A nanobody against an SRPBCC family protein

The target, an SRPBCC family protein from Alphaproteobacteria: MMAIAHASFSIKRTFKHPPAKVFEAFAEQDKKHHWFVASDGPEWTTKRYGLDFTVGGREHGEWVGPDRIAHTNETTYLDIVDNERIVYAYTMAMDGVVHSASLATIQFLADDAGTQLTYCEQGAYFQGSDGIEGREKGWAWLLDHLEKALA

The starting nanobody, which is our binder: QVQLQESGGGLVQAGGSLRLSCAKSGRIDGEVVIGWFRQAPGKEREFVAAIIWSNGRTNYADSVKGRFTILRDKGMNTAYLQMNSLEPEDTAVYYCAARVLNFALRLSTRFWGQGTQVTVSS

Modelled complex:
Amino acid sequence: MMAIAHASFSIKRTFKHPPAKVFEAFAEQDKKHHWFVASDGPEWTTKRYGLDFTVGGREHGEWVGPDRIAHTNETTYLDIVDNERIVYAYTMAMDGVVHSASLATIQFLADDAGTQLTYCEQGAYFQGSDGIEGREKGWAWLLDHLEKALA
Amino acid sequence: QVQLQESGGGLVQAGGSLRLSCAKSGRIDGEVVIGWFRQAPGKEREFVAAIIWSNGRTNYADSVKGRFTILRDKGMNTAYLQMNSLEPEDTAVYYCAARVLNFALRLSTRFWGQGTQVTVSS
Repeated sequence: MMAIAHASFSIKRTFKHPPAKVFEAFAEQDKKHHWFVASDGPEWTTKRYGLDFTVGGREHGEWVGPDRIAHTNETTYLDIVDNERIVYAYTMAMDGVVHSASLATIQFLADDAGTQLTYCEQGAYFQGSDGIEGREKGWAWLLDHLEKALA
Repeated sequence: QVQLQESGGGLVQAGGSLRLSCAKSGRIDGEVVIGWFRQAPGKEREFVAAIIWSNGRTNYADSVKGRFTILRDKGMNTAYLQMNSLEPEDTAVYYCAARVLNFALRLSTRFWGQGTQVTVSS
């Protein structure tokens, strides 16, 4: 029997930038590519990446490393409130075999220091995925990378 | 920490066969891709074959398709590279590698074995 873990996690970050600047790093393809895709390093080849940032729009990517296994994401945007909230559902796959499906909510709240961002994810993580702990660590790392990109 | 131990290398005449083994040990949480890479003198290390541990799906370099087969035995925690129809151009140090998956690809950690020499004589 293939075990499926259903779980959720939440990450909070404070960015020293106004909500509009933090939000545009998710909304504009070139900016998101910079911190979300290009940070993978020189051994990973991006085969394709596209972002249609609108409700009902799609985001997709495909990456191949030296072991020639294709990693893909497929994302559908469900709700967008400019500078306040992004909601999307996404899958991750290896060589076309889905290993997880998630709902993600990102909230942007203005505060005295800039922006408080909350990333919340809930999903189904199949055997063969990076698991809930790995997924949380990966998003935490990506958000650290986003902060460096905004500086 | 993942540790990998290769064995099975050696000297073989062209047209012959060898089977390499890669025993893995240590705790691994999440998905692992086991691969074989090789490095000939004066050349860069190149990909040979890979297998996804959980489902057994494989990938091969074009230069070895039809001659080499990567296998895994989950009970023995061991991957194998069966090499048939060997040619002098296959002479290299063969390395086993394990990649522990993370969806943030930079965080996918890779561990290397120490390598085993394969020499194919004419």

The site spans the target's helical stretch from E133 to L142, strand residues including W63, I69 and M94, and the neighboring loops. The binder's CDR3 reaches the helix, while its CDR1, CDR2 and framework meet the strands and loops. Numbering runs sequentially along each chain, without an antibody scheme.

Every structure and binding outcome here is computed, and none has been tested by experiment. Each mutant is built on the best design so far, the incumbent, and compared with it.

Mutant 1. Under A104G, in CDR3, the predicted affinity moves downward. The alanine rests against G138, W141 and L142 of the target helix, whereas glycine only grazes H71 and M92. The binder's N102 also loses its hydrogen bond to the target's G134. Removing the methyl group probably leaves the loop more flexible and less well seated.

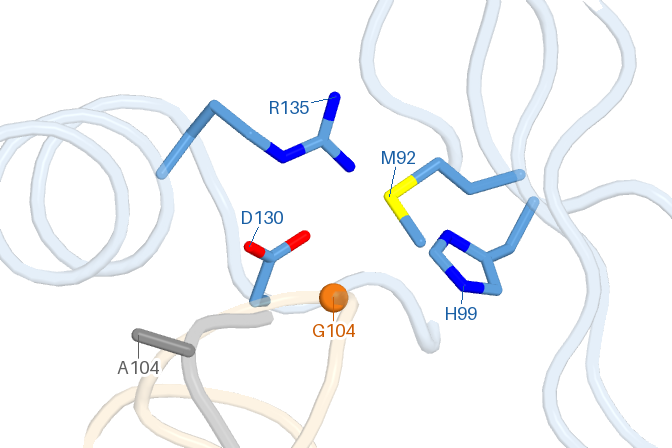
A104G with target M92, H99, D130 and R135, the old binder overlaid on the new pose; in close-ups, old side chains are gray, new ones orange and target residues blue. Throughout, dashed lines are the polar contacts of just the one model drawn; the text counts only contacts that most of the models share.

Mutant 2. The binder is altered by V33I, in CDR1, and its modelled grip is greatly loosened. Isoleucine touches the target's D67 and I69 just as valine does, so the local contacts do not explain the drop. Elsewhere, binder R99 loses its salt bridge to target E43, and binder N102 its bond to G134. The extra bulk may displace CDR3.

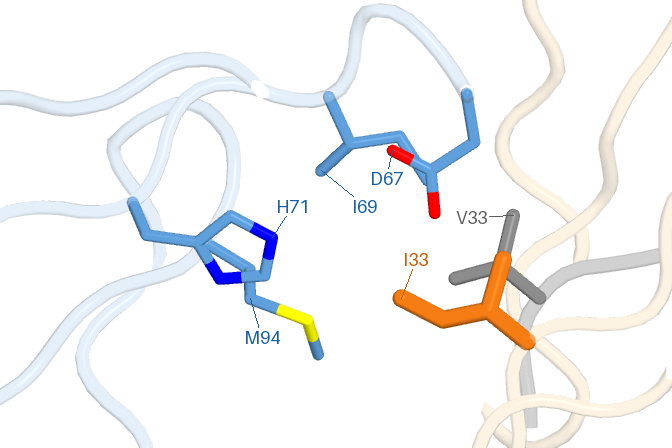
V33I with target D67, I69, H71 and M94.

Mutant 3. Carrying L107V, in CDR3, the predicted complex appears much less stable than the incumbent. Leucine lies along the target's K137 and W141; valine keeps W141 but trades K137 for D40. Nearby, the binder's L105 leaves the target's D40 and W44. The shorter side chain seems unable to span the helix surface, letting the loop shift.

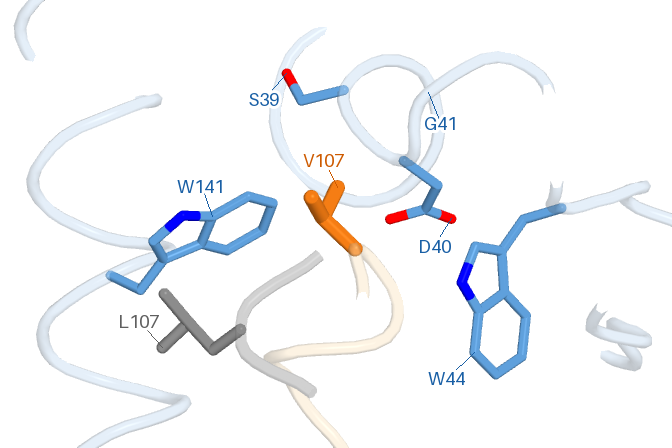
L107V with target S39, D40, G41, W44 and W141, the old binder overlaid on the new pose.

Mutant 4. Model output for R110Q, late in CDR3: improved binding. The arginine only brushes the target's E43 and P66, and glutamine makes no lasting contact. The benefit may be indirect, since the binder's L101 now reaches the target's H99 and D130, although F103 and L105 give up some packing. We carry R110Q forward.

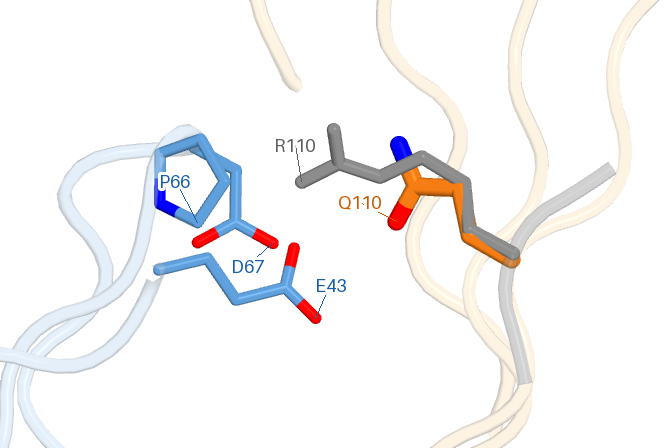
R110Q with target E43, P66 and D67.

Mutant 5. The R106S variant, again in CDR3, is predicted to be a stronger binder than the incumbent. Arginine hydrogen-bonds to the backbone of target S39 and contacts D40, G41 and W141; serine keeps only W141. Binder R99 also loses its salt bridge to D67. But the binder's L105 now nestles against target V37 and forms a backbone-to-backbone hydrogen bond with it, so the smaller neighbor plausibly lets it settle closer. The incumbent now holds R110Q and R106S.

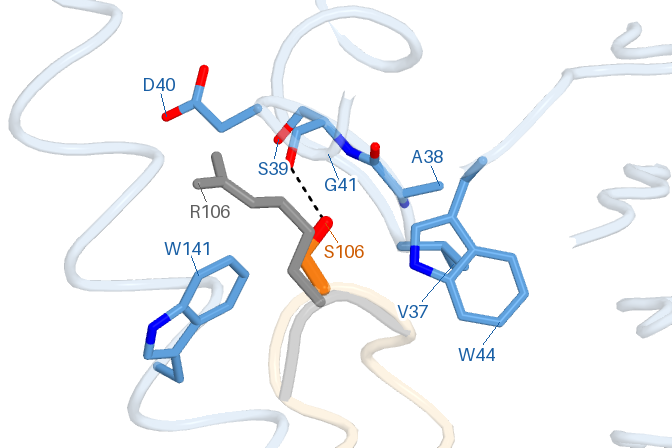
R106S with target V37, A38, S39, D40, G41, W44 and W141.

Mutant 6. Under S54K, in CDR2, the computed affinity falls. Serine hardly meets the target's G128, while lysine lies against Q127 and hydrogen-bonds to its backbone. That added contact does not account for the decline, though restraining a long, charged side chain may cost more than it returns.

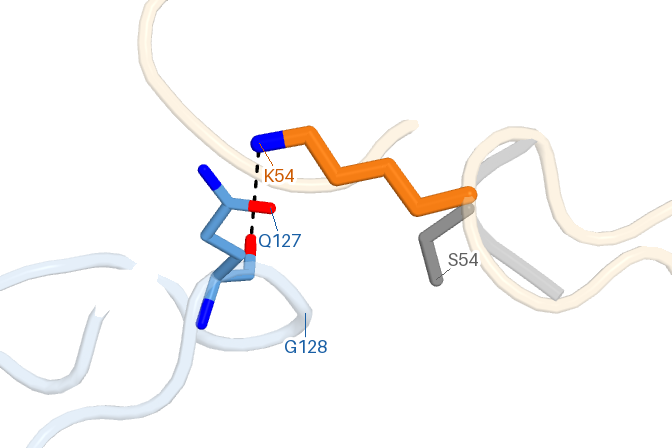
S54K with target Q127 and G128.

Mutant 7. We alter CDR3 by A104L, and the predicted grip becomes far looser. Leucine keeps alanine's contacts with target G138 and L142 and adds W141. Next door, however, binder L105 loses its packing against V37 and its backbone hydrogen bonds to V37 and W44. Since glycine also does worse, this position appears to need a small side chain that touches the helix without pushing the loop away.

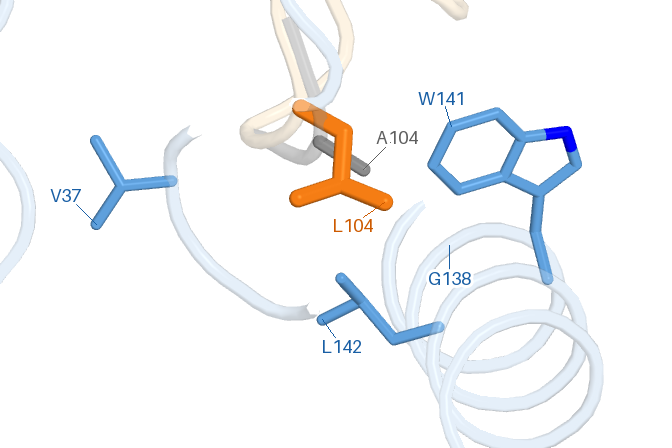
A104L with target V37, G138, W141 and L142.

Mutant 8. Carrying L101Q, in CDR3, the modelled complex appears about as stable as the incumbent. Leucine covers the target's M94, H99, S129 and D130, and glutamine retains only M94. In CDR2, binder R57 gains a salt bridge to target D95, while binder N59 swaps its bond to D95 for bonds to the backbone of D67 and R68. These shifts may offset the lost packing. We keep leucine.

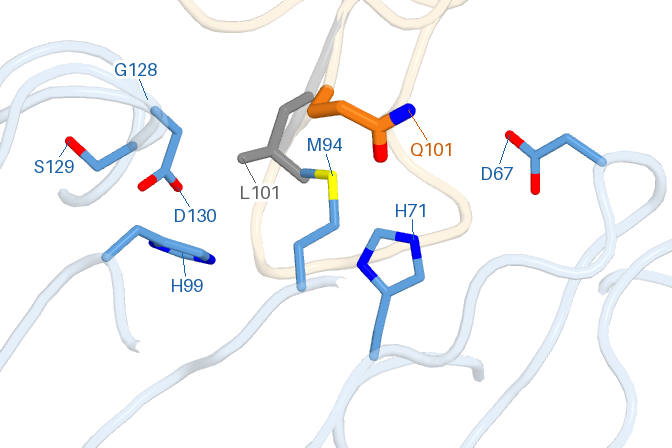
L101Q with target D67, H71, M94, H99, G128, S129 and D130.

Mutant 9. The prediction for A50L, in CDR2: severely impaired binding. Alanine skims the target's D67, and leucine does little more at D67 and R68. Meanwhile the binder's framework residues F37 and F47 both lose target P66, and F47 loses D67 too. The larger side chain probably props this loop away from the framework.

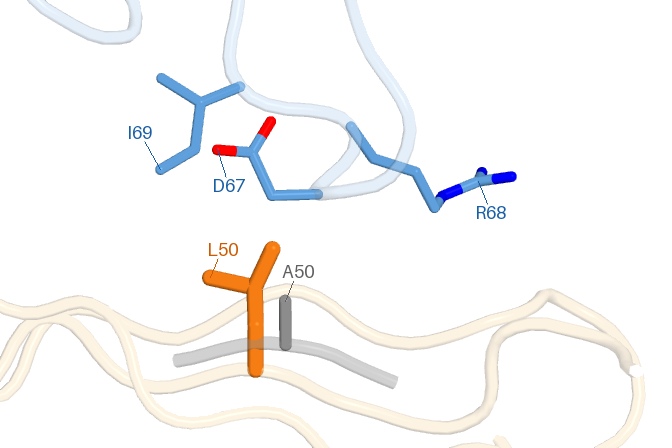
A50L with target D67, R68 and I69.

Mutant 10. The N102S variant, in CDR3, is expected to bind more weakly than the incumbent. Asparagine hydrogen-bonds to the backbone of G134 in the target helix. Serine makes only glancing contact with D130 and G138, and is probably too short to supply that bond.

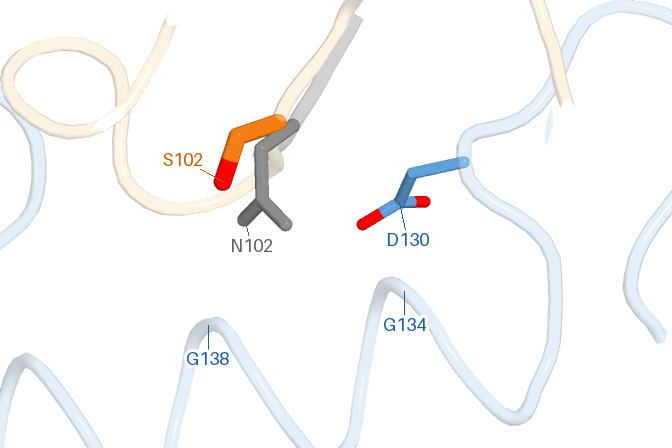
N102S with target D130, G134 and G138.

Mutant 11. Under G30W, in CDR1, the predicted affinity hardly moves. Glycine just brushes the target's S129, whereas tryptophan spreads over F126, Q127, D130 and G131, and binder D29 gains a backbone hydrogen bond to Q127. Why the extra contact brings no benefit is unclear. We keep glycine.

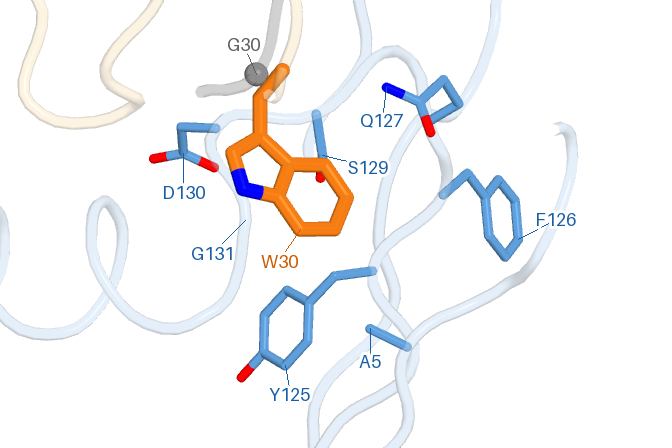
G30W with target A5, Y125, F126, Q127, S129, D130 and G131.

Mutant 12. The binder is altered by D29K, also in CDR1, and its computed grip stays much as it was. Aspartate sits near the like-charged E133 of the target, and lysine turns that repulsion into a salt bridge. Binder R99 also regains its bridge to D67. Such pairs may count for little when water competes for them. Aspartate stays.

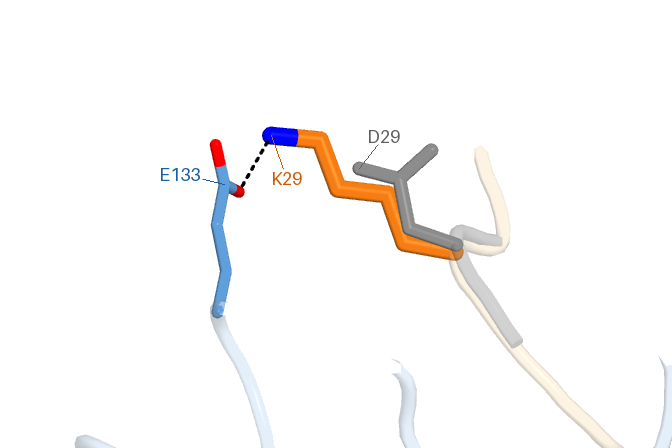
D29K with target E133.

Mutant 13. Carrying L105F, in CDR3, the complex is predicted to be less stable than the incumbent. Like leucine, phenylalanine contacts the target's V37, W44, W63 and H71, but it loses A38 and the backbone hydrogen bonds to V37 and W44. The rigid ring suits this aromatic pocket chemically, yet seems to hold the backbone out of position.

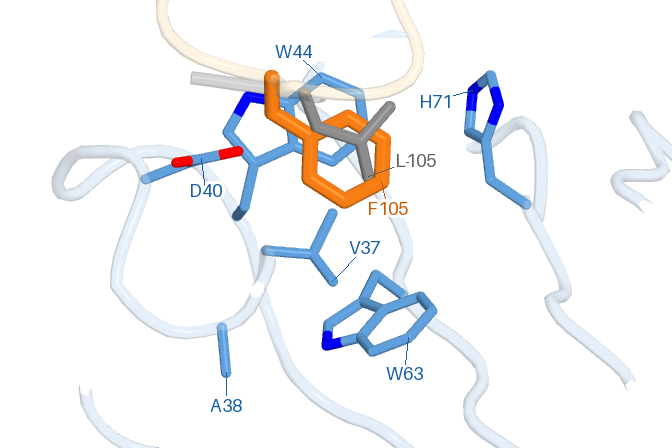
L105F with target V37, A38, D40, W44, W63 and H71.

Mutant 14. Model output for N102H, in CDR3: greatly impaired binding. Asparagine's bond to target G134 disappears, and histidine merely grazes D130. New contacts from binder R99 to D67 and from F103 to Y90 do not compensate. Both serine and histidine can form hydrogen bonds, so asparagine's reach and shape appear to be what matters.

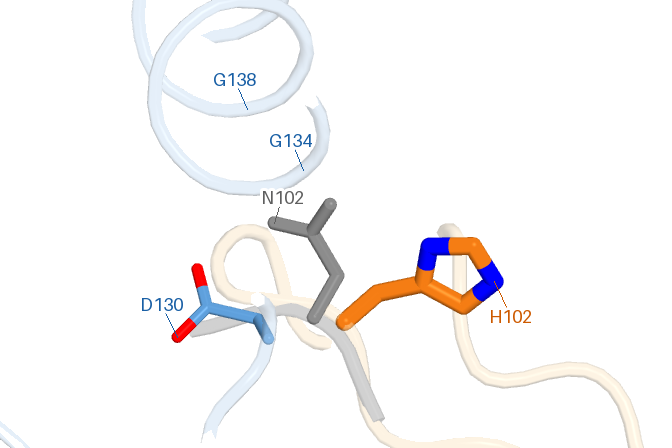
N102H with target D130, G134 and G138.

Mutant 15. The V33D variant, in CDR1, is predicted to bind far more weakly than the incumbent. Valine rests against the target's I69; with aspartate, the complex cannot be placed reliably, so we have no contacts to read. A charge beside hydrophobic I69 and acidic D67 is plausibly costly. Given the isoleucine result, both size and chemistry seem constrained.

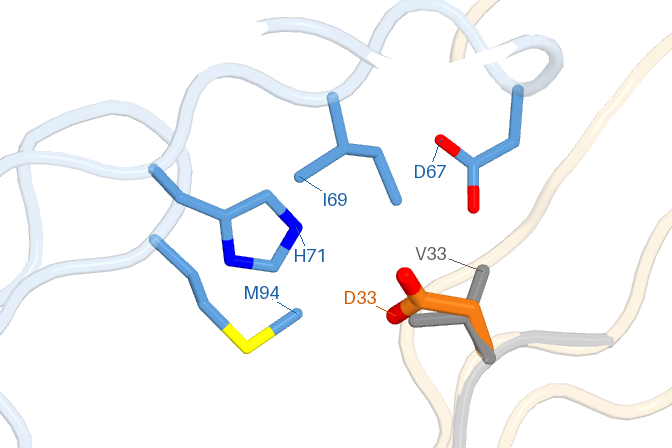
V33D with target D67, I69, H71 and M94, the variant overlaid on the earlier design's pose.

The best design overall is mutant 5, combining R110Q and R106S. It is predicted to bind far better than the start, with a confidently modelled interface.

Its sequence: QVQLQESGGGLVQAGGSLRLSCAKSGRIDGEVVIGWFRQAPGKEREFVAAIIWSNGRTNYADSVKGRFTILRDKGMNTAYLQMNSLEPEDTAVYYCAARVLNFALSLSTQFWGQGTQVTVSS

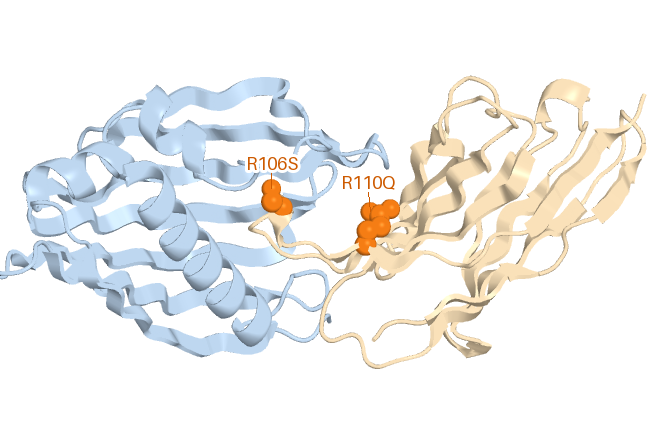
The whole final complex, with the target pale blue, the binder pale orange and the changed side chains as orange spheres.

So what does this target want? The predictions favor a closely fitted CDR3: asparagine at binder position 102 to bond with target G134, alanine at 104 against the helix, leucine at 105 in the pocket of V37, W44, W63 and H71, and leucine at 107 along K137 and W141. They prefer serine at 106 and glutamine at 110 to arginine. The binder's F103, lodged among M92, W139 and L142, and R99, paired with E43, also carry the modelled interface, though neither is mutated here.

Outside CDR3, the predictions favor valine at binder position 33 against target I69, and alanine at 50, which leaves the framework phenylalanines in contact with P66. Positions 29, 30 and 101 tolerate the substitutions tried. They disfavor added bulk at 33, 50, 104 and 105, a charge at 33, lysine at 54, and trimming 102, 104 or 107. Above all, they favor side chains that preserve the fit and hydrogen bonds of CDR3 over ones that simply add contact.